Designing a minibinder against Porphyromonas 7,8-dihydroneopterin aldolase

Target sequence: MQIHPEQTISLTDLEFYSFHGVLEQERVVGAHYLVSLSVSGSFEDAMRNDSIEDTVNYAELHRIAQEEMASPSDLLEHVVYRILARIGDMDSRKQIKEATVSITKKAPPIASFQGSGASFTATAVF

Starting binder, 66 residues: QIRFGEDDALADRYAENLYYSIIYNDPDGSPEERLERLRELAERFGLPEAAYQKARDALEEYLAQQ

Modelled complex:
């Protein structure tokens, strides 16, 4: 058996209630958000050896998302940037080659809006 | 500022968000303070009375279960 040299750790559709936006109503009233993130790199040693030091702690990835979603910004683009930057900073062993963060603002304050939300997604290479 | 007009679905979504803002943004407030905050925000942002009442009912139910 040959394992592909890149593996991915994902947190999918993390739920938050946050206060991002440029409008006063957005900053005061808030909205529901979904955050999905993934980190890609070489985790084969963790897979083979059951070794905690050879993986990335998804609990810490969750904590990063939670803290950055709790800090209001005008733009979701900036929140995504802050999360990506902290993902890179937490990776002291340089195991992460790439990370993707997607933030969806559910039910944006747009009259007659019928979609599931408005999203911004970005990928960082480390 | 959001304008609700005759868009009941928009008003109801905003009312739901207003309810959640009180729950998540003021965790240490007394029940009376949280209900007054909800009323103040509904008035400030022009939430229709029917939508405000739905949010108030939800908040009272939540507070009764704490």
């Amino acid at each position: 058996m040959q394992i592909h040299p890149e593996q991915t750790i994902s947190l999918t559709d993390l739920e938050f209630y946050s206060f991002h936006g440029v409008l006063e109503q957005e900053r005061v009233v808030g909205a529901h958000y979904l955050v999905s993130l993934s980190v890609s790199g070489s985790f084969e040693d963790a897979m083979r050896n059951d070794s905690i030091e050879d993986t990335v702690n998804y609990a810490e990835l969750h904590r990063i998302a939670q803290e950055e979603m709790a800090s209001p910004s005008d733009l979701l683009e900036h929140v995504v940037y802050r999360i990506l930057a902290r993902i890179g900073d937490m990776d002291s062993r340089k195991q992460i080659k790439e990370a993707t963060v997607s933030i969806t603002k559910k039910a944006p304050p747009i009259a007659s809006f019928q979609g599931s939300g408005a999203s911004f997604t970005a990928t960082a290479v480390f | 500022q959001i304008r609700f007009g005759e868009d009941d679905a928009l008003a109801d979504r905003y009312a739901e968000n207003l309810y959640y803002s009180i729950i998540y943004n003021d965790p240490d407030g007394s029940p009376e303070e949280r209900l007054e905050r909800l009323r103040e925000l509904a008035e400030r942002f022009g939430l229709p009375e029917a939508a405000y009442q739905k949010a108030r009912d939800a908040l009272e139910e939540y507070l009764a279960q704490q």

The site on the aldolase includes the strand residues Tyr17 and His32, the loop residue Phe19, a helical patch of Glu24, Gln25, Val28 and Val29, and a loop running from Ala107 to Phe113. All structures and changes in affinity described here come from calculation and would have to be checked by experiment. Each round modifies the best design so far, called the reference. The first reference is the starting binder, which the model cannot place on the target with confidence.

Round 1. F4Y adds a hydroxyl to a loop residue near the binder's N-terminus. With no reliable pose, Phe4 has no assignable contacts. Predicted affinity is essentially unchanged, and the reference stays. Tyr4 forms a hydrogen bond to target Gln25, but this bond on a probably mobile segment seems to add little.

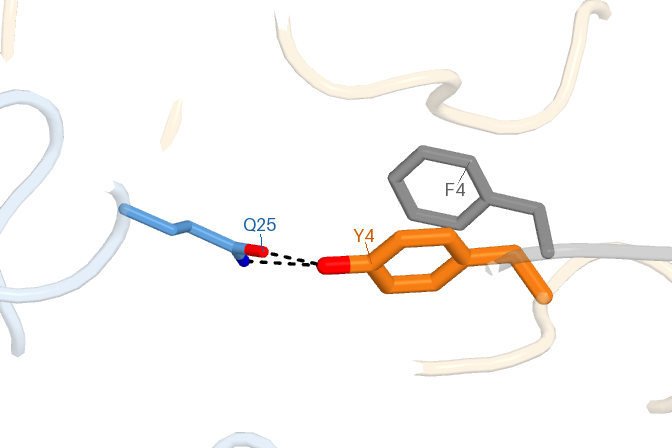
F4Y beside target Gln25, with the old side chain in gray, the new one in orange and target residues in blue. Here and below, any dashes link polar atoms that lie close in one sampled model; some don't hold up in repeat predictions, and the text doesn't count them.

Round 2. Y14V and Y20D replace two tyrosines in the binder's first helix, neither of which has known contacts. Predicted affinity increases, and this variant becomes the reference. Val14 packs against target Pro109, and Asp20 against target His32. Smaller side chains may let the helix settle against the site, although the gain cannot be assigned to either replacement alone.

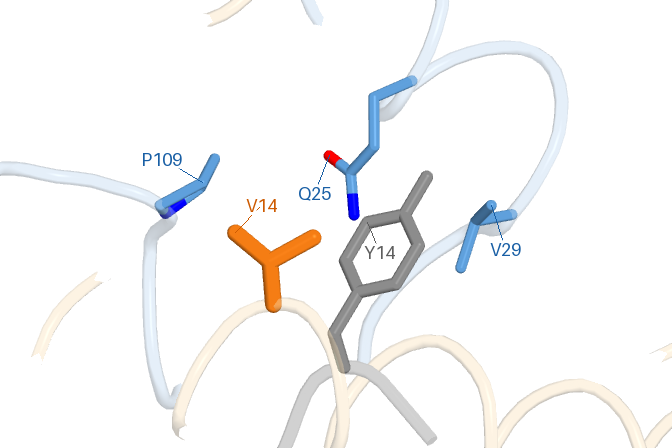
Y14V with target Gln25, Val29 and Pro109.

Round 3. R13L is paired with F45H. Binder Arg13 lies against target Ala107 and Phe113 and hydrogen-bonds to the Phe113 backbone. Binder Phe45, in the second helix, rests on target Glu24, Gln25, Val28 and Val29. The pair is expected to reduce affinity sharply and is dropped. No dependable pose remains. Leucine cannot make a side-chain hydrogen bond, and histidine is a smaller, more polar cover for the target's valines, so either could be responsible.

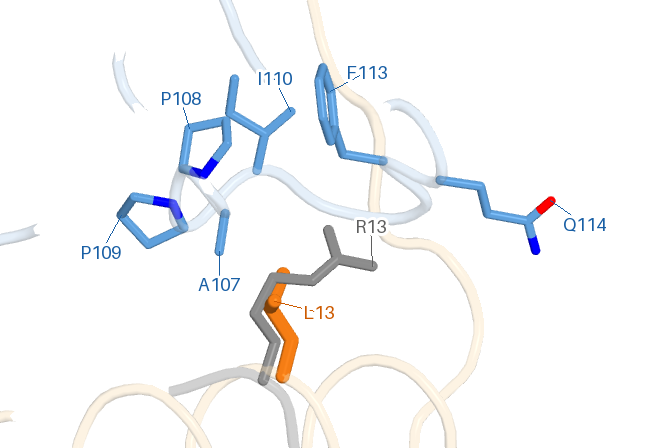
R13L overlaid on the reference pose, with target Ala107 to Ile110, Phe113 and Gln114.

Round 4. L10P, N17S and S21M all fall in the first helix. Binder Leu10 packs on target Pro109, Ile110 and Ala111, while binder Asn17 hydrogen-bonds to the backbone of target Ala107. Binder Ser21 touches target Val29 and bonds to its backbone. Predicted affinity decreases greatly, so the reference is kept. The variant's placement is uncertain. Proline may distort the helix, serine may fall short of asparagine's reach, and methionine may crowd a tight spot.

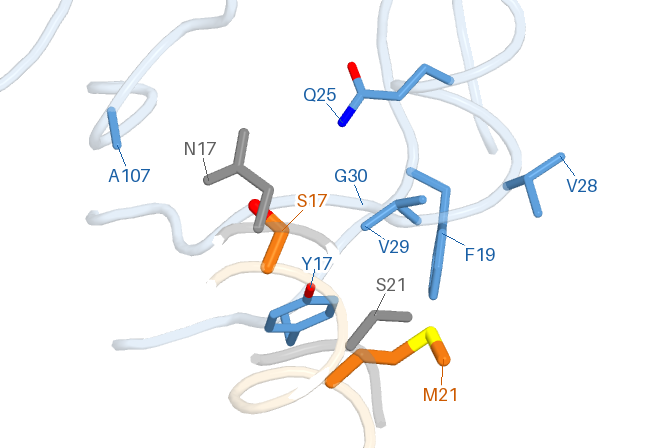
S21M and N17S among target Tyr17, Phe19, Gln25, Val28, Val29 and Ala107.

Round 5. R44E reverses a charge in the second helix, and P48S alters a binder loop residue with no persistent target contact. Binder Arg44 forms a salt bridge with target Glu24 and leans on target Val28. A large decrease in predicted affinity rules the variant out. The model no longer settles on a pose. Repulsion between the new glutamate and target Glu24 is a likely cause, though losing the proline may also loosen the binder.

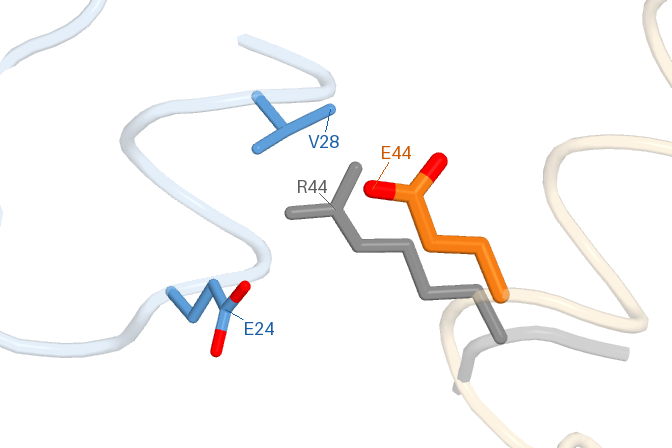
R44E with target Glu24 and Val28.

Round 6. Q1Y enlarges the binder's first residue, which only grazes target Glu24. Y24V shrinks a first-helix residue that packs against target Tyr17 and His32. Together they are expected to reduce affinity, and neither is retained. The pose becomes unreliable, plausibly because valine is too short to span the target's aromatic rings and is less suited to a helix.

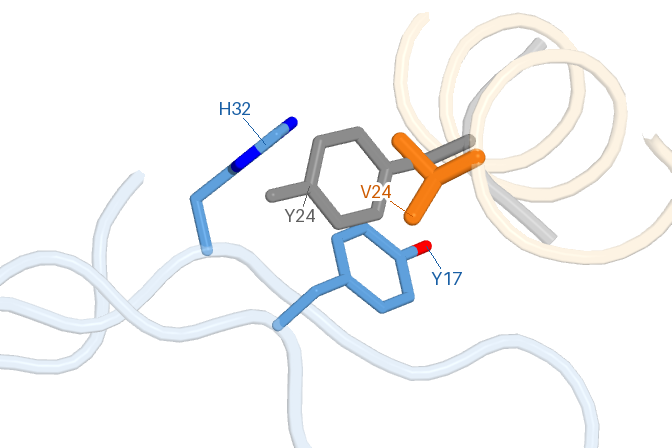
Y24V with target Tyr17 and His32.

Round 7. Y24F removes the hydroxyl from the binder ring that meets target Tyr17 and His32. R44F puts a ring in place of the arginine that meets target Glu24 and Val28. Predicted affinity decreases steeply, and the reference stands. No new contacts can be trusted. Phenylalanine cannot form the salt bridge, which may explain the loss, but a role for the Tyr24 hydroxyl is not excluded.

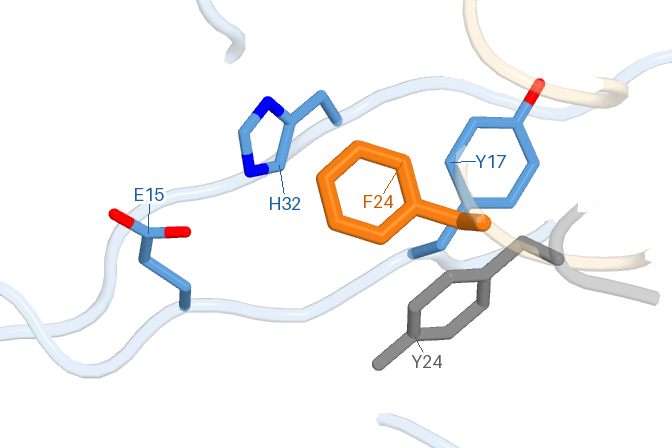
Y24F with target Glu15, Tyr17 and His32.

Round 8. D7L and R37T remove two charges from the binder. Asp7, in a loop, brushes target Ala111 and Ser112, and Arg37, in the second helix, brushes target Val28. The replacements are expected to reduce affinity substantially and are discarded. The variant has no well-defined pose. Such light contacts do not explain so large a loss, and an effect on the binder's own structure is possible.

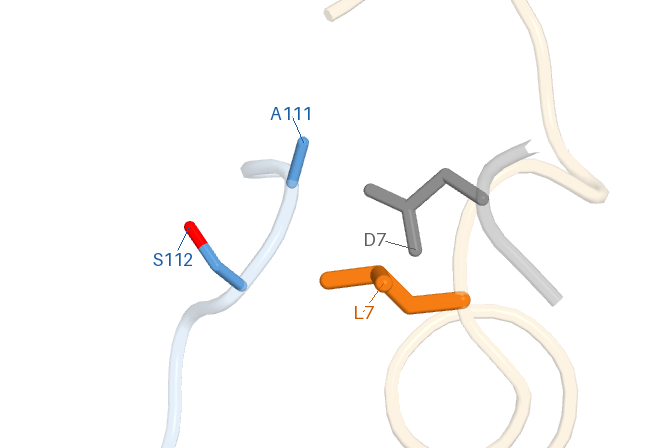
D7L with target Ala111 and Ser112.

Round 9. V14L, made alone, lengthens the binder side chain that rests on target Pro109. Predicted affinity decreases, so valine stays. The model loses confidence in the placement, suggesting that the compact valine fits better in this version of the binder.

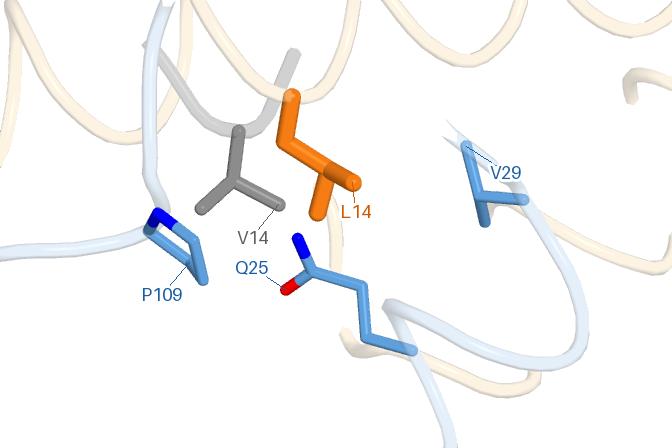
V14L with target Gln25, Val29 and Pro109.

Round 10. N17V changes the binder residue bonded to the backbone of target Ala107. F45Y adds a hydroxyl to the binder ring lying on target Glu24, Gln25, Val28 and Val29. The result is a large decrease in predicted affinity, and the reference is unchanged. The pose is again uncertain. Valine gives up the hydrogen bond, and the added hydroxyl may be hard to accommodate on the target's helical patch.

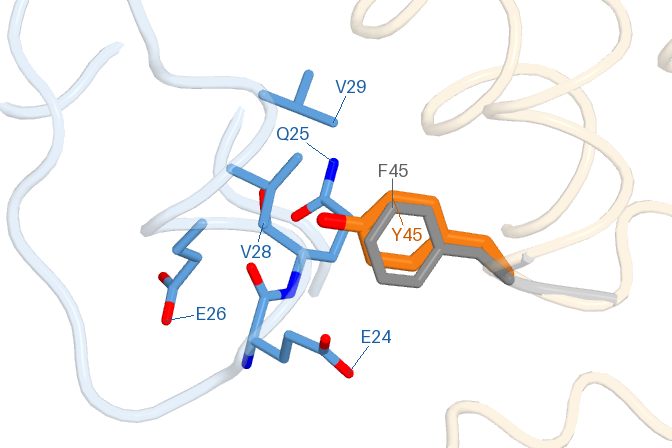
F45Y superimposed on the reference pose, with target Glu24, Gln25, Glu26, Val28 and Val29.

Round 11. G5A, L10A and D20Y are made together. Binder Gly5 has no lasting target contact, Leu10 packs on target Pro109 to Ala111, and Asp20 lies against target His32. This combination is expected to reduce affinity and is set aside. It cannot be placed reliably. Alanine offers the target loop less nonpolar surface, and restoring tyrosine at binder position 20 may undo part of the gain from round 2.

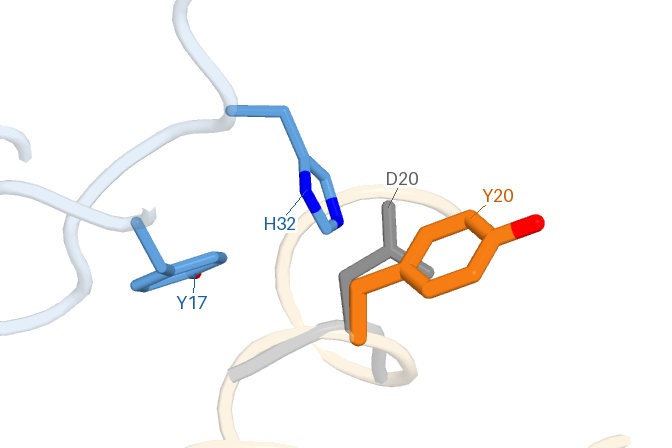
D20Y overlaid on the reference pose, with target Tyr17 and His32.

Round 12. N25A trims a first-helix residue of the binder that packs against target Tyr17 and Phe19. Predicted affinity increases, giving a new reference. Ala25 keeps the same partners. A methyl group probably suits these aromatic rings better than a polar amide, which is costly to strip of water, and alanine also favors helix formation.

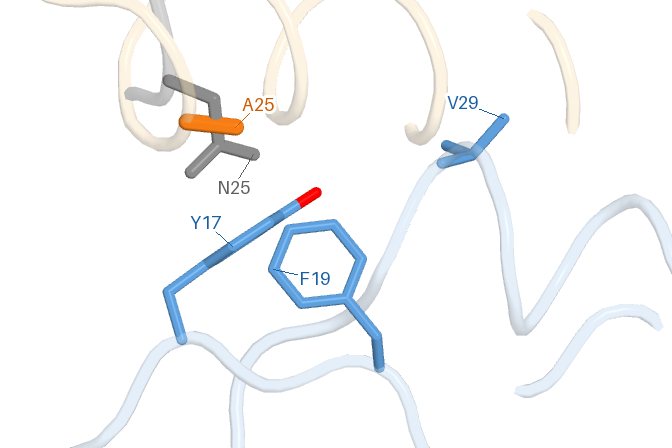
N25A with target Tyr17, Phe19 and Val29.

Round 13. R37Q and R44M replace two second-helix arginines with neutral residues. Binder Arg37 lightly touches target Val28, while Arg44 packs on that valine and pairs with target Glu24. Predicted affinity decreases markedly, so both arginines stay. The model finds no convincing pose. Methionine preserves much of arginine's length but not its charge, which again points to the salt bridge, although the Arg37 replacement may contribute.

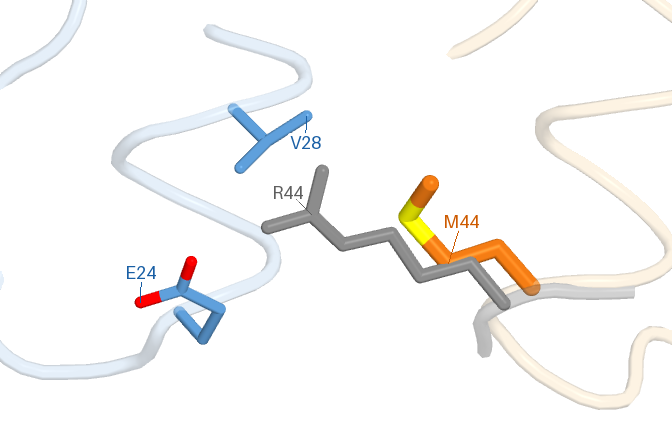
R44M with target Glu24 and Val28.

Round 14. A9P and V14L in the first helix accompany E43D in the second. Binder Ala9 and Glu43 make no regular target contact, and Val14 now only skims target Gln25 and Pro109. The set is expected to enhance affinity and becomes the reference. Pro9 just reaches target Ser112, Leu14 grazes target Gln25, and Asp43 stays clear. Meanwhile, binder Ile2 leaves target Gln25, Leu10 leaves target Pro109, and Asn17 loses its bond to target Ala107. These contacts do not account for the gain. Since V14L alone lowered predicted affinity in round 9, its effect may depend on the surrounding sequence.

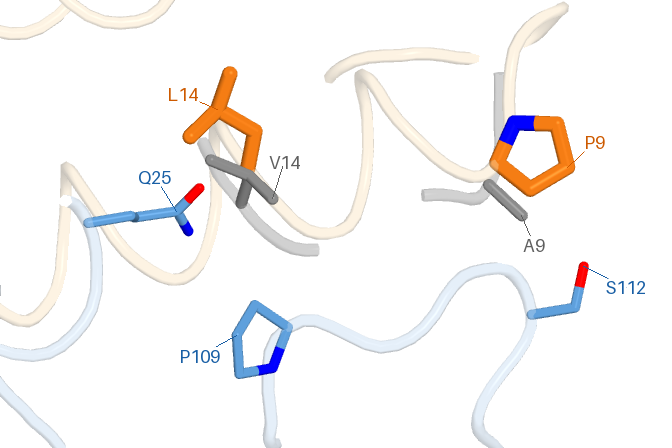
V14L and A9P with target Gln25, Pro109 and Ser112.

Round 15. I22A in the first helix and G29K in the following loop alter binder residues that do not consistently touch the target. Predicted affinity increases, and both are carried forward. Neither new side chain engages the target, but contacts appear elsewhere. Binder Arg13 bonds to the backbone of target Pro108, Arg37 bonds to the backbone of target Val28, and Leu41 packs on target Val29. The effect is probably indirect, perhaps a small shift in how the helices sit together.

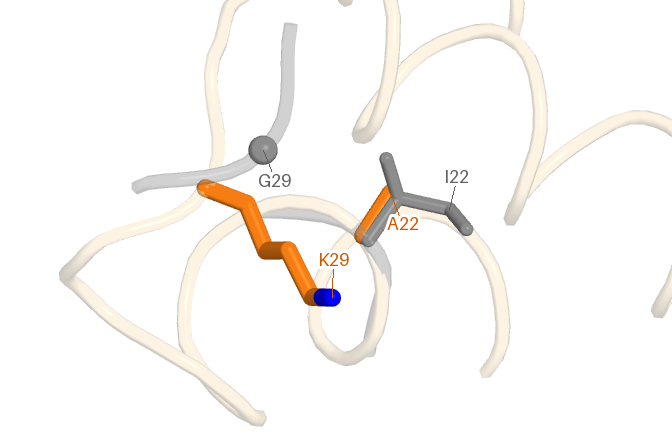
I22A and G29K, with no target residue near enough to be drawn.

Round 16. F4Y, S21H and D26G are combined. The binder's loop residues Phe4 and Asp26 have no stable target contacts. Ser21 bonds through its own backbone to target Tyr17, and also packs on target Val29 and bonds to that residue's backbone. A large decrease in predicted affinity leaves the reference in place. His21 keeps the serine's contacts, Tyr4 bonds to target Gln25, Leu14 packs on that glutamine, and Gly26 remains out of contact. However, binder Arg37 loses its bond to target Val28, and Leu41 parts from target Val29. The new contacts apparently cannot offset a poorer fit of the second helix.

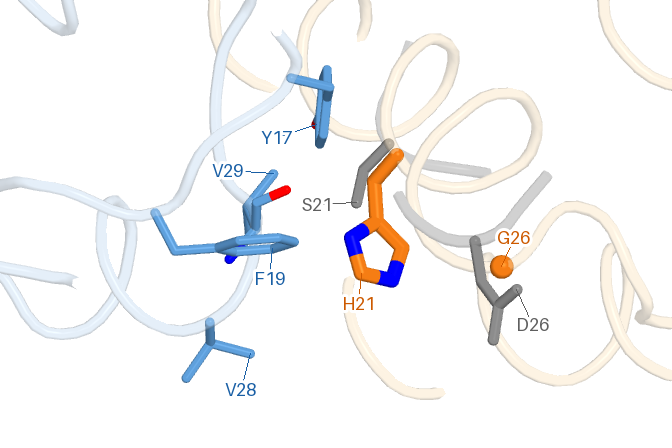
S21H and D26G with target Tyr17, Phe19, Val28 and Val29.

Round 17. S21H is made alone, at the binder serine that engages target Tyr17 and Val29. It is expected to reduce affinity, and serine is retained. His21 preserves those contacts, and binder Asn17 gains bonds to target Gln25 and the backbone of target Ala107. Yet the same Arg37 and Leu41 contacts vanish, suggesting that the larger ring nudges the second helix away from the target's valines. The loss is smaller than in round 16, so F4Y, D26G or both probably added to that decline.

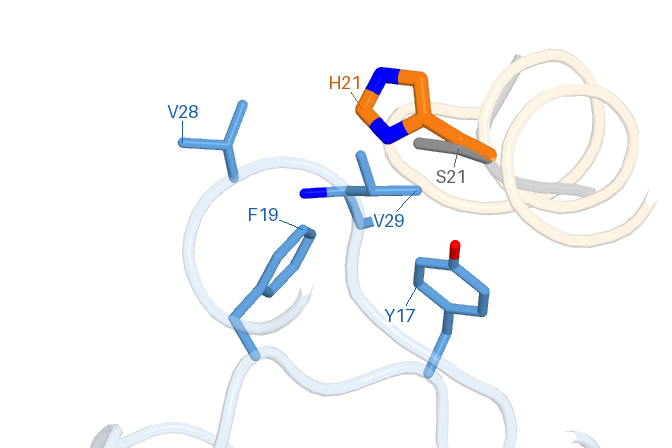
S21H with target Tyr17, Phe19, Val28 and Val29.

The best design is the reference from round 15, which differs from the start by A9P, Y14L, Y20D, I22A, N25A, G29K and E43D. Its predicted affinity is far higher than the starting binder's, and its interface is modelled with confidence.

Final binder: QIRFGEDDPLADRLAENLYDSAIYADPDKSPEERLERLRELADRFGLPEAAYQKARDALEEYLAQQ

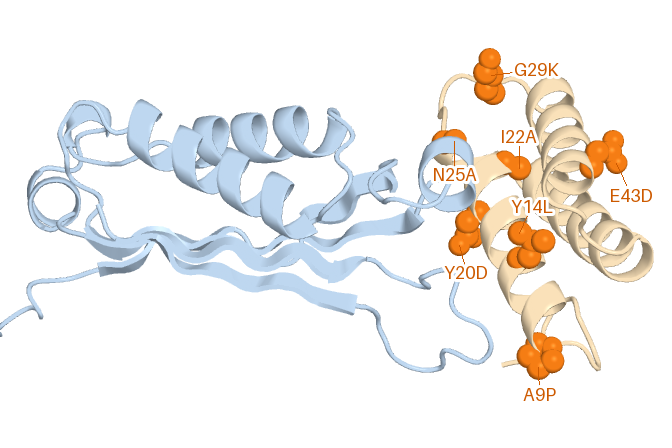
The final complex, with the target in pale blue, the binder in pale orange and side chains that differ from the start as orange spheres.

For this target, the predictions favor a binder that presents two helices to the site. On the first, Arg13 supplies a long hydrogen-bond donor for the backbone of target Pro108 and Phe113. Asp20 lies against target His32, and the aromatic Tyr24 covers target Tyr17 and His32. Leu18 and a small Ser21 meet target Val29, while a small, nonpolar Ala25 faces target Tyr17 and Phe19. On the second helix, Arg37 bonds to the backbone of target Val28, and the nonpolar Leu41 and Phe45 cover the target's valine patch. Arg44 provides a positive charge for target Glu24.

The predictions disfavor bulk at binder position 21 and a polar amide at 25. They also argue against removing the arginines at 13, 37 and 44 or altering the rings at 24 and 45, although those replacements were only tested alongside others. Finally, they do not reward every added hydrogen bond, and favor changes that keep both helices seated on the target, even when the altered residues lie outside the interface.